The target is the ribonuclease VapC, the RNA-cleaving toxin of a microbial toxin–antitoxin system. The site is largely helical, with a hydrophobic patch beside a stretch rich in glutamates.

Target sequence: MITYLVDTSALWHLFRTPGALRPWEGHIAAGVLHLCEPTRAEFLYSATSPSHRDELAEELDALCLLSPVPKNAWRWVDTAQYKLSQRGQHRAAGAIDLLVCATAVHHGHTVLHVDNDFVTVAGVLKEVQQRDVRA

Starting binder, a 119-residue nanobody: EVQLVESGGGLVQAGGSLRLSCAASGFTLDGRNMGWYRQAPGKQRVVVASIFLYGVIEYPDSVKGRFTISRDNAKNTVYLQMNSLKPEDTAVYYCAKIRLARGGSATHWGQGTQVTVSS

Here is the predicted structure of the unmutated complex.
Amino acid sequence: MITYLVDTSALWHLFRTPGALRPWEGHIAAGVLHLCEPTRAEFLYSATSPSHRDELAEELDALCLLSPVPKNAWRWVDTAQYKLSQRGQHRAAGAIDLLVCATAVHHGHTVLHVDNDFVTVAGVLKEVQQRDVRA
Amino acid sequence: EVQLVESGGGLVQAGGSLRLSCAASGFTLDGRNMGWYRQAPGKQRVVVASIFLYGVIEYPDSVKGRFTISRDNAKNTVYLQMNSLKPEDTAVYYCAKIRLARGGSATHWGQGTQVTVSS
């Protein structure tokens, strides 16, 4: 079964778009959605109050299992940036996006997103699998 | 301690309107997923309105267009405006704190308020 690492862009879609969670309820129940630390921090950064933050955290815990960033993620990110630069695309993905990719590759996850940067990264770094959450 | 206290129920003629209130204490309502449920005699408790994070609102077809959920964060209160009431709307109405991820399943309930719609 395909497992997913959910990017912040996919979380925004799932939380803000009416009906967006409905196709994913079976995946949530099966425990195939995952979240890494930088994505959790990035999403919770948007909270406007302690109450709002608590609600966001509770919903993330209900949606996702934790997939931790691997110890050697920074080496993968450094290599990824260099490969992107060789194709004139070093600005296509930021550090957090590349950490998400490194984490997904390590755990065998497909990156779930609404962000064409992941499509660009996967075109250069073939070990990266990606899917638009709307597809 | 989380408490939800409903008020505003009563007897109303068919075609009439009521506004239910749910006062929350023990937590701040702002940013929370909330819902209204009802239970008719001999039936299961069912959702009639949900308000989720970022203003996502859902209604079942049976009440869509007649019921409106809203909140007032300054008063820490959730409302259910019920218009064009029908005898089949007769039930005990409950306020609930709910989850988005599980199709609106409830984690905390109020005590309920009776709504009776006469024909």

Every structure described here, and every gain, loss or tie in binding, is computed rather than measured. Residues are numbered sequentially along each chain, not by an antibody scheme.

At the outset, the binder's CDR1 loop lies along the target's Ser51, Glu55 and Glu58. CDR2 covers the patch around target Trp12, Phe15 and Leu56, while CDR3 reaches target Leu21, Glu59 and Leu63. Each variant is made from and compared with the current lead, the best design so far.

Does V56Y strengthen, weaken or preserve binding? It weakens it, by this estimate. Val56 in CDR2 rests against the target's Pro18, a small nonpolar side chain meeting a nonpolar ring. The tyrosine variant cannot be placed reliably on the target, so its contacts are unknown, though the aromatic ring may be too bulky here. Val56 stays.

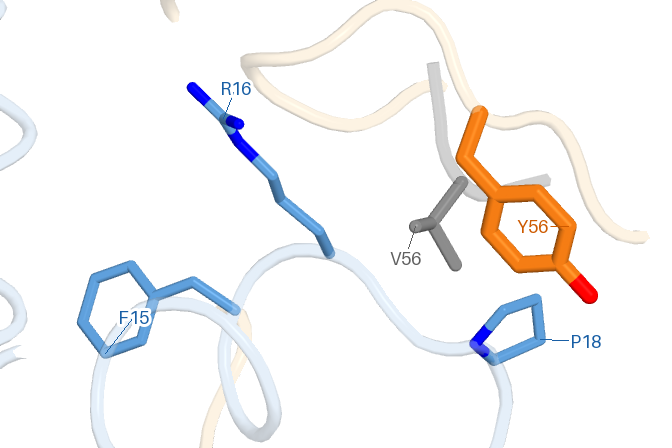
V56Y near target Phe15, Arg16 and Pro18, with the old side chain gray, the new one orange and the target's residues blue. Here and below, any dashes link polar atoms that lie close in one sampled model; the description keeps to bonds found in a majority of the models.

Is G103R likely to strengthen binding? No, it is predicted to weaken it greatly. Gly103 in CDR3 only grazes the target's Glu25. Arginine might seem a natural partner for that acid, but the variant yields no dependable bound structure. A nearby opposite charge does not guarantee a salt bridge, and glycine is kept.

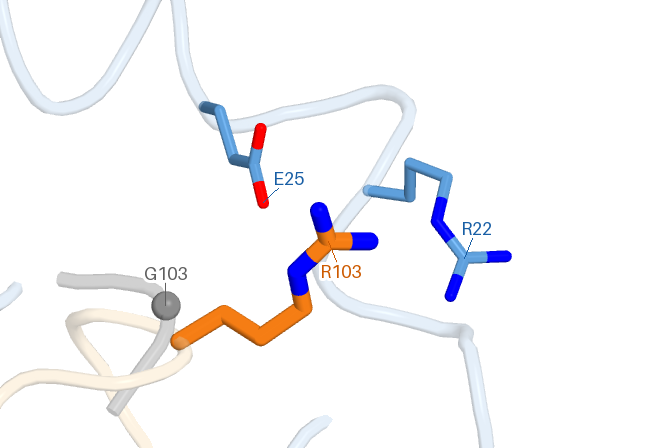
G103R beside target Arg22 and Glu25.

What is the predicted binding outcome of R99W? An improvement. Arg99 in CDR3 forms a salt bridge with target Glu58, whereas tryptophan lies across target Glu58, Glu59 and Ala62. The binder's Lys97 also loses its bridge to that Glu58, and its Tyr54 gains a hydrogen bond to target Ser46. Glutamates have nonpolar stems, and covering them may be worth more here than pairing charges. This variant becomes the current lead.

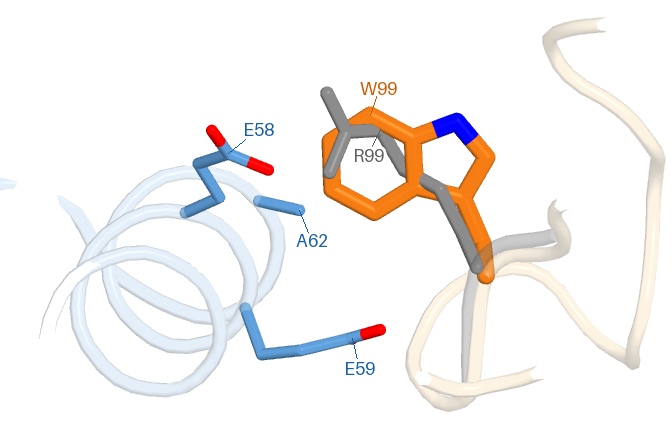
R99W with target Glu58, Glu59 and Ala62.

Is complex formation favoured or disfavoured by I98L/W99L? Strongly disfavoured, in the prediction. In the current lead's CDR3, Ile98 only brushes target Glu55 and Glu59, while Trp99 covers target Glu58, Glu59 and Ala62. The double variant has no trustworthy placement, so contacts cannot explain the loss or divide it between the changes. The pair is set aside.

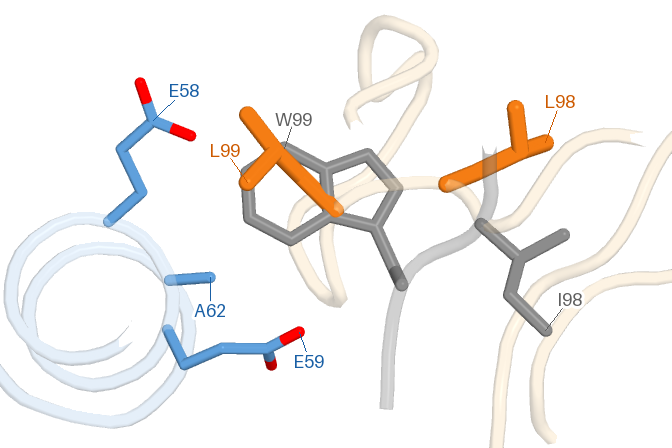
I98L/W99L with target Glu58, Glu59 and Ala62.

Does the L53V variant bind more tightly or more loosely than the current lead? More tightly, as modelled. Leu53 in CDR2 touches target Phe15, Glu55, Leu56 and Glu59. Valine keeps all but Glu59, and the binder's neighbouring Tyr54 now reaches target Phe43. A shorter hydrophobic side chain may let the loop settle more comfortably. L53V joins R99W in the current lead.

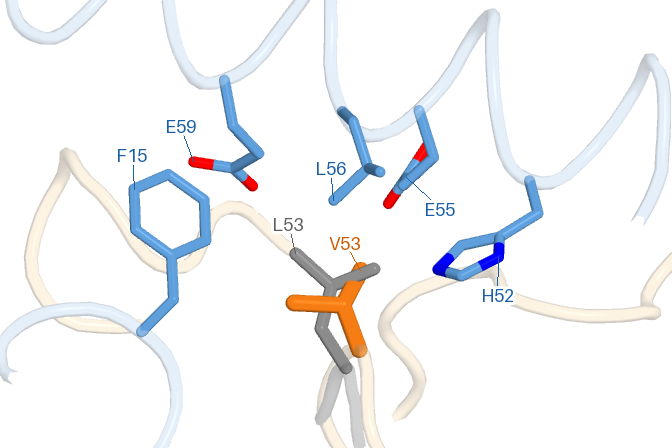
L53V among target Phe15, His52, Glu55, Leu56 and Glu59.

Is the G31H/W99L variant predicted to bind more strongly? Yes, it appears to. Gly31 in CDR1 hardly reaches target His52 and Glu55, whereas histidine sits against His52. The binder's Leu99 covers the same target residues as tryptophan did. Its Tyr54 gains a hydrogen bond to target His52 but leaves Phe43 and Ser46, its Val53 leaves target Phe15, and its Lys97 regains the bridge to target Glu58.

Both changes enter the current lead, and this comparison cannot credit either alone. It does suggest that I98L was the trouble in the earlier pair, although the background differs.

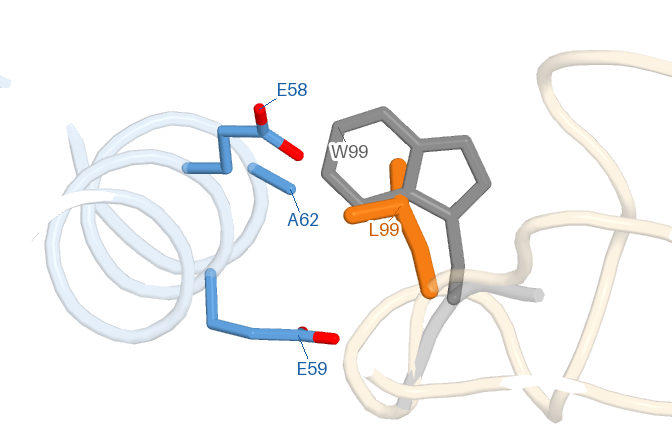
W99L with target Glu58, Glu59 and Ala62.

What is the best estimate for Y54D/L100Q: stronger, weaker or unchanged binding? Much weaker, by this estimate. Tyr54 in CDR2 nestles among target Trp12, Phe15, Arg16, His52 and Leu56, while aspartate merely skims Phe15. In CDR3, Gln100 keeps leucine's contact with target Leu21 and its backbone hydrogen bond to target Glu59, and adds a bond to the backbone of target Phe15. Trading an aromatic ring for a charge in a hydrophobic patch is the likelier cause, though neither change is tested alone. Neither is kept.

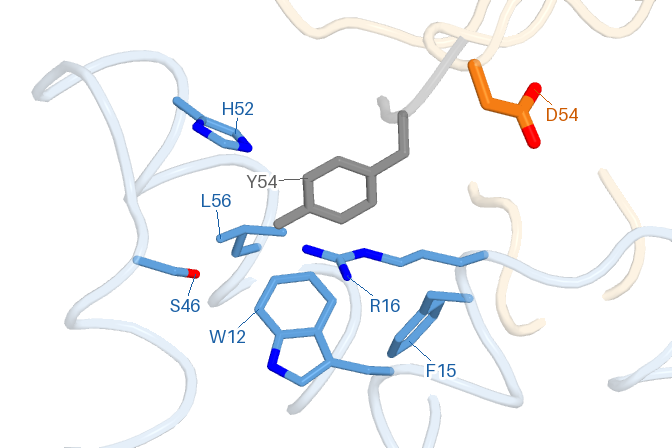
Y54D among target Trp12, Phe15, Arg16, Ser46, His52 and Leu56.

Is D30Y/E58Y likely to strengthen binding? No, a large loss is expected. Asp30 in CDR1 hydrogen-bonds to target Ser49 and, through its backbone, to target Ser51. The binder's own Glu58, in CDR2, scarcely meets target Gly19. Neither tyrosine finds a lasting contact, and the binder's Thr28, Arg32 and Asn33 each lose some of their hold. Disturbed CDR1 anchoring is a plausible reason, but the changes are not separated. The current lead stands.

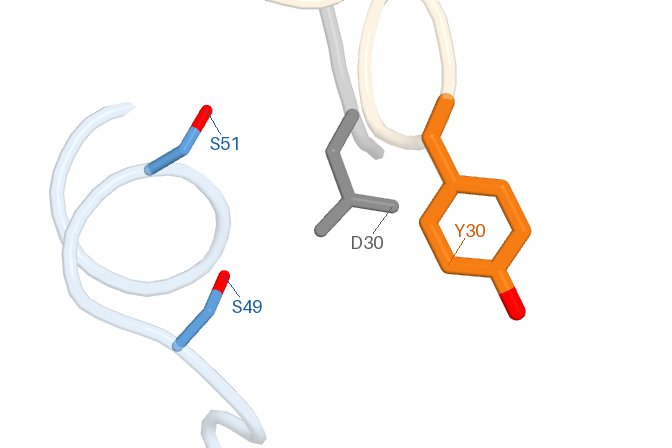
D30Y near target Ser49 and Ser51.

What is the computed binding outcome of H31G/V53S? A reduction. Glycine gives up the binder's snug contact with target His52, and serine only grazes the surface where valine presses on target Glu55 and Leu56. The binder's Tyr54 also loses its hydrogen bond to that His52. New hydrogen bonds to target Ser46 and Gly19 apparently do not compensate. Either change could be responsible, and His31 and Val53 remain.

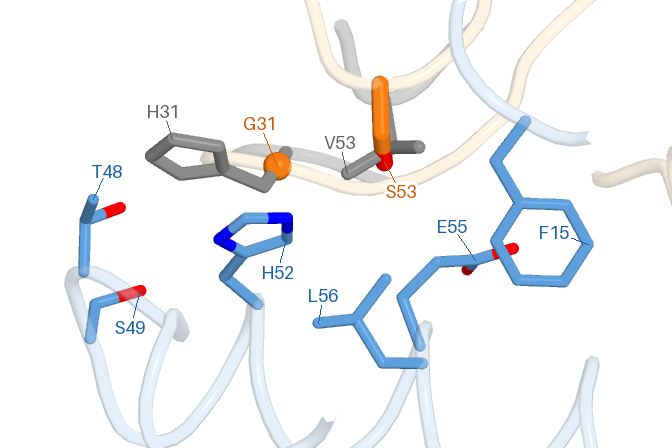
H31G/V53S with target Phe15, His52, Glu55 and Leu56 among the residues drawn.

Does L100V favour or disfavour complex formation? It is predicted to disfavour it strongly. Like leucine, valine at this CDR3 position touches target Leu21 and makes a backbone hydrogen bond to target Glu59. Elsewhere, the binder's Tyr54 loses its packing against target His52. These small differences do not explain so large a drop. Leu100 is retained.

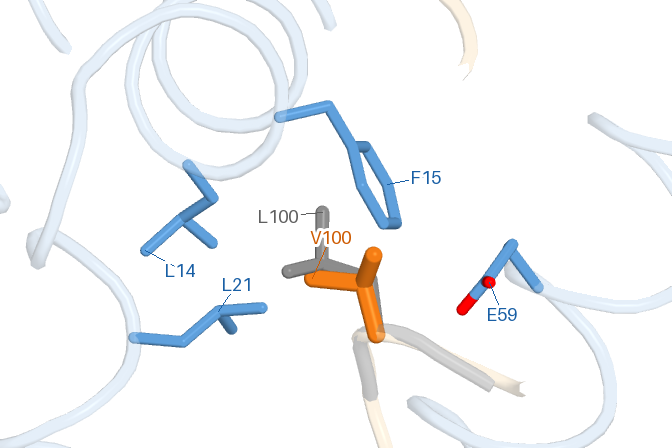
L100V with target Leu14, Phe15, Leu21 and Glu59.

Would the V56Q variant bind more tightly or more loosely than the current lead? Neither; it is expected to bind about as well. The binder exchanges valine's nonpolar contact with target Pro18 for a hydrogen bond from glutamine to the backbone of target Phe15. The trade seems roughly even, and Val56 stays.

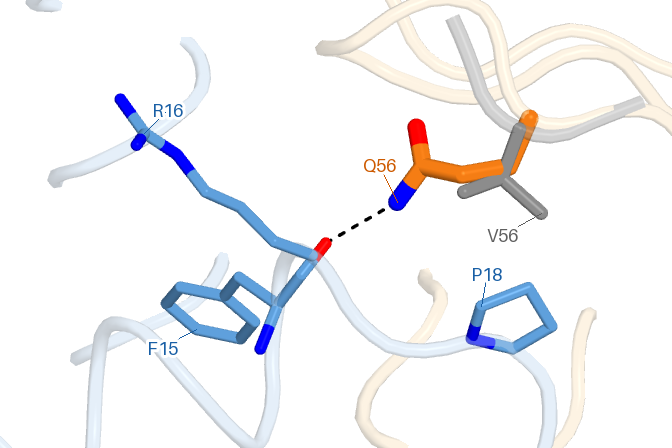
V56Q near target Phe15, Arg16 and Pro18.

Is the I98S variant predicted to bind more strongly? No, it appears to bind more weakly. Both residues have only glancing contact with target Glu55 and Glu59, so the interface offers no explanation. Isoleucine may support the shape of CDR3 from within, which would also fit the result for I98L/W99L. Ile98 is kept.

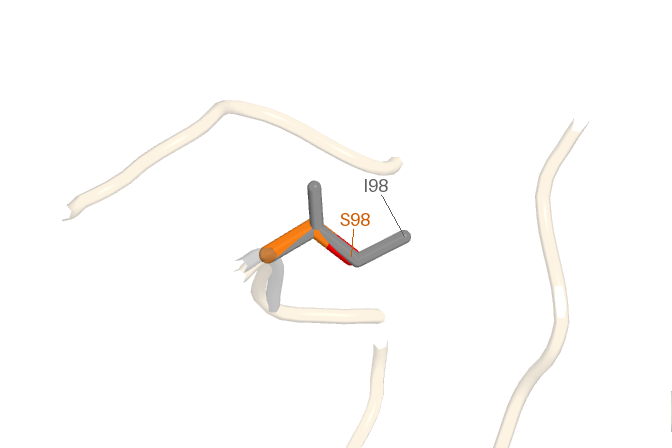
I98S, with no target residue close enough to be drawn.

Does H31F strengthen, weaken or preserve binding? It weakens it greatly, by this estimate. Phenylalanine still lies against target His52, but CDR1's other contacts shift. Binder Thr28 lets go of target Ser51 and binder Asp30 loses its bond to target Ser49, while binder Arg32 gains hydrogen bonds to that Ser51. Histidine's smaller, polar ring probably suits this polar edge better, and it stays.

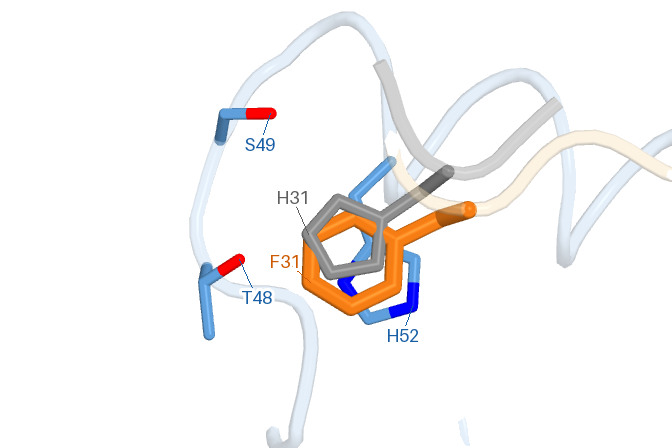
H31F beside target Thr48, Ser49 and His52.

Is L100I likely to strengthen binding? No, the prediction is weaker binding. Isoleucine preserves the contact with target Leu21 and the backbone bond to target Glu59, and even adds packing against target Phe15 and Glu59. The contacts therefore do not account for the loss. Isoleucine and valine both branch next to the backbone, which this part of CDR3 may tolerate poorly. Leu100 remains.

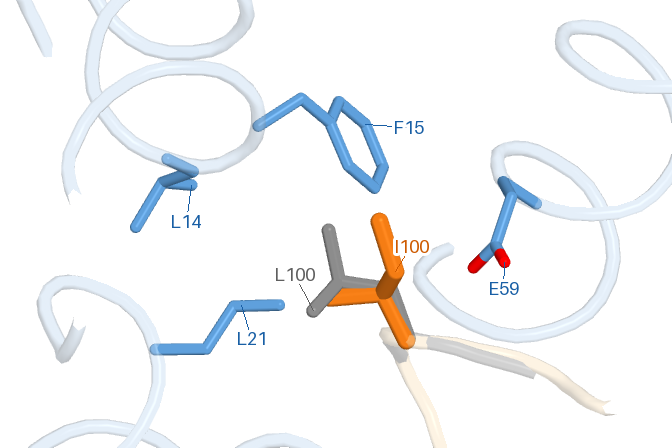
L100I with target Leu14, Phe15, Leu21 and Glu59.

What is the modelled binding outcome of G103L? No meaningful shift. Leucine leans on target Leu21 and Glu25, where glycine makes almost no contact. The added packing may be offset by the loss of glycine's backbone freedom. Since leucine fits, bulk alone seems an incomplete explanation for the arginine result. The current lead keeps Gly103.

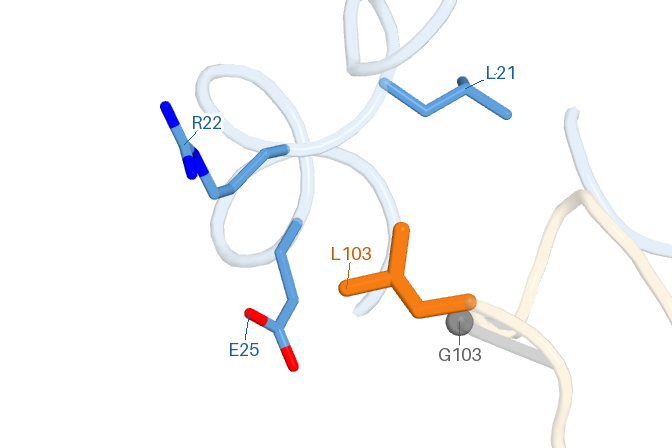
G103L near target Leu21, Arg22 and Glu25.

Is complex formation favoured or disfavoured by R102S? Heavily disfavoured, as computed. Arg102 in CDR3 lies along target Ala62 and hydrogen-bonds to its backbone, while serine holds no stable contact and is probably too short to reach. Across the interface, binder Thr28 and Asp30 also lose bonds to target Ser51 and Ser49, respectively, suggesting that the whole nanobody shifts. Arg102 stays.

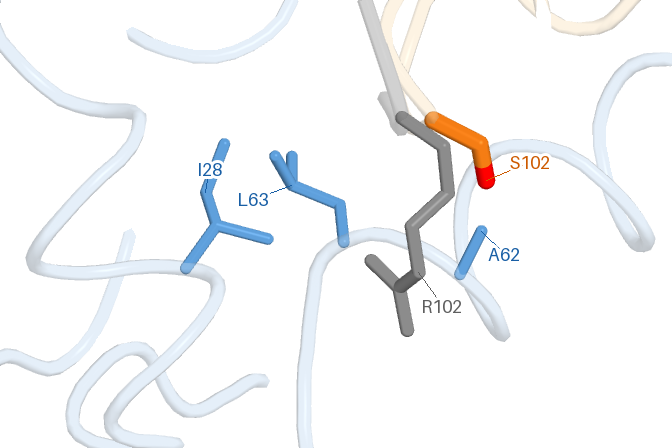
R102S with target Ile28, Ala62 and Leu63.

The best design in the series is the one produced by G31H/W99L, which differs from the start by G31H/L53V/R99L. It is predicted to bind far better than the starting nanobody, and its interface is modelled with confidence.

Final sequence: EVQLVESGGGLVQAGGSLRLSCAASGFTLDHRNMGWYRQAPGKQRVVVASIFVYGVIEYPDSVKGRFTISRDNAKNTVYLQMNSLKPEDTAVYYCAKILLARGGSATHWGQGTQVTVSS

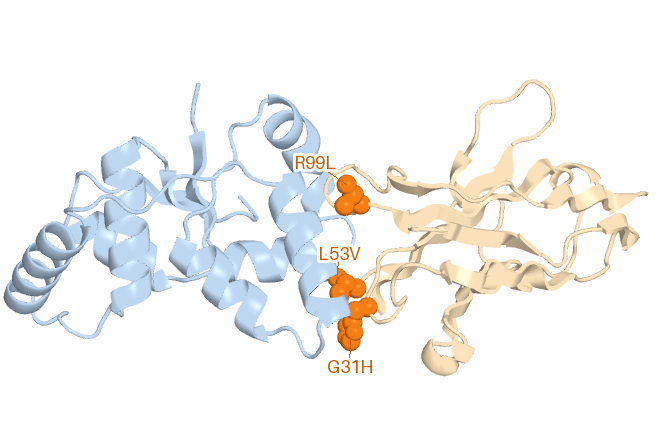
The whole final complex, with the target pale blue, the binder pale orange and the side chains of G31H/L53V/R99L as orange spheres.

On VapC, the predictions favour a binder that covers the hydrophobic patch and holds the acidic helix beside it. On the patch, they favour an aromatic Tyr54, a compact hydrophobic Val53 and leucine at binder position 100. Along the helix, the binder's Arg32 and Lys97 pair with target Glu55 and Glu58, and its Asn33 adds hydrogen bonds, although these positions are not varied. Binder position 99 does better with a nonpolar side chain than with arginine, despite its acidic surroundings.

At the edges, the predictions favour the binder's Asp30 and His31 against the target stretch from Ser49 to His52, and its long Arg102 reaching target Ala62. Binder Ile98 seems to matter despite its scant contact, while position 56 accepts valine or glutamine and position 103 accepts glycine or leucine.

The predictions argue against tyrosine at binder position 56, phenylalanine at 31, arginine at 103, serine at 98 or 102, and valine or isoleucine at 100. With less certainty, because they appear only in pairs, they also argue against aspartate at 54, tyrosine at 30, serine at 53 and leucine at 98.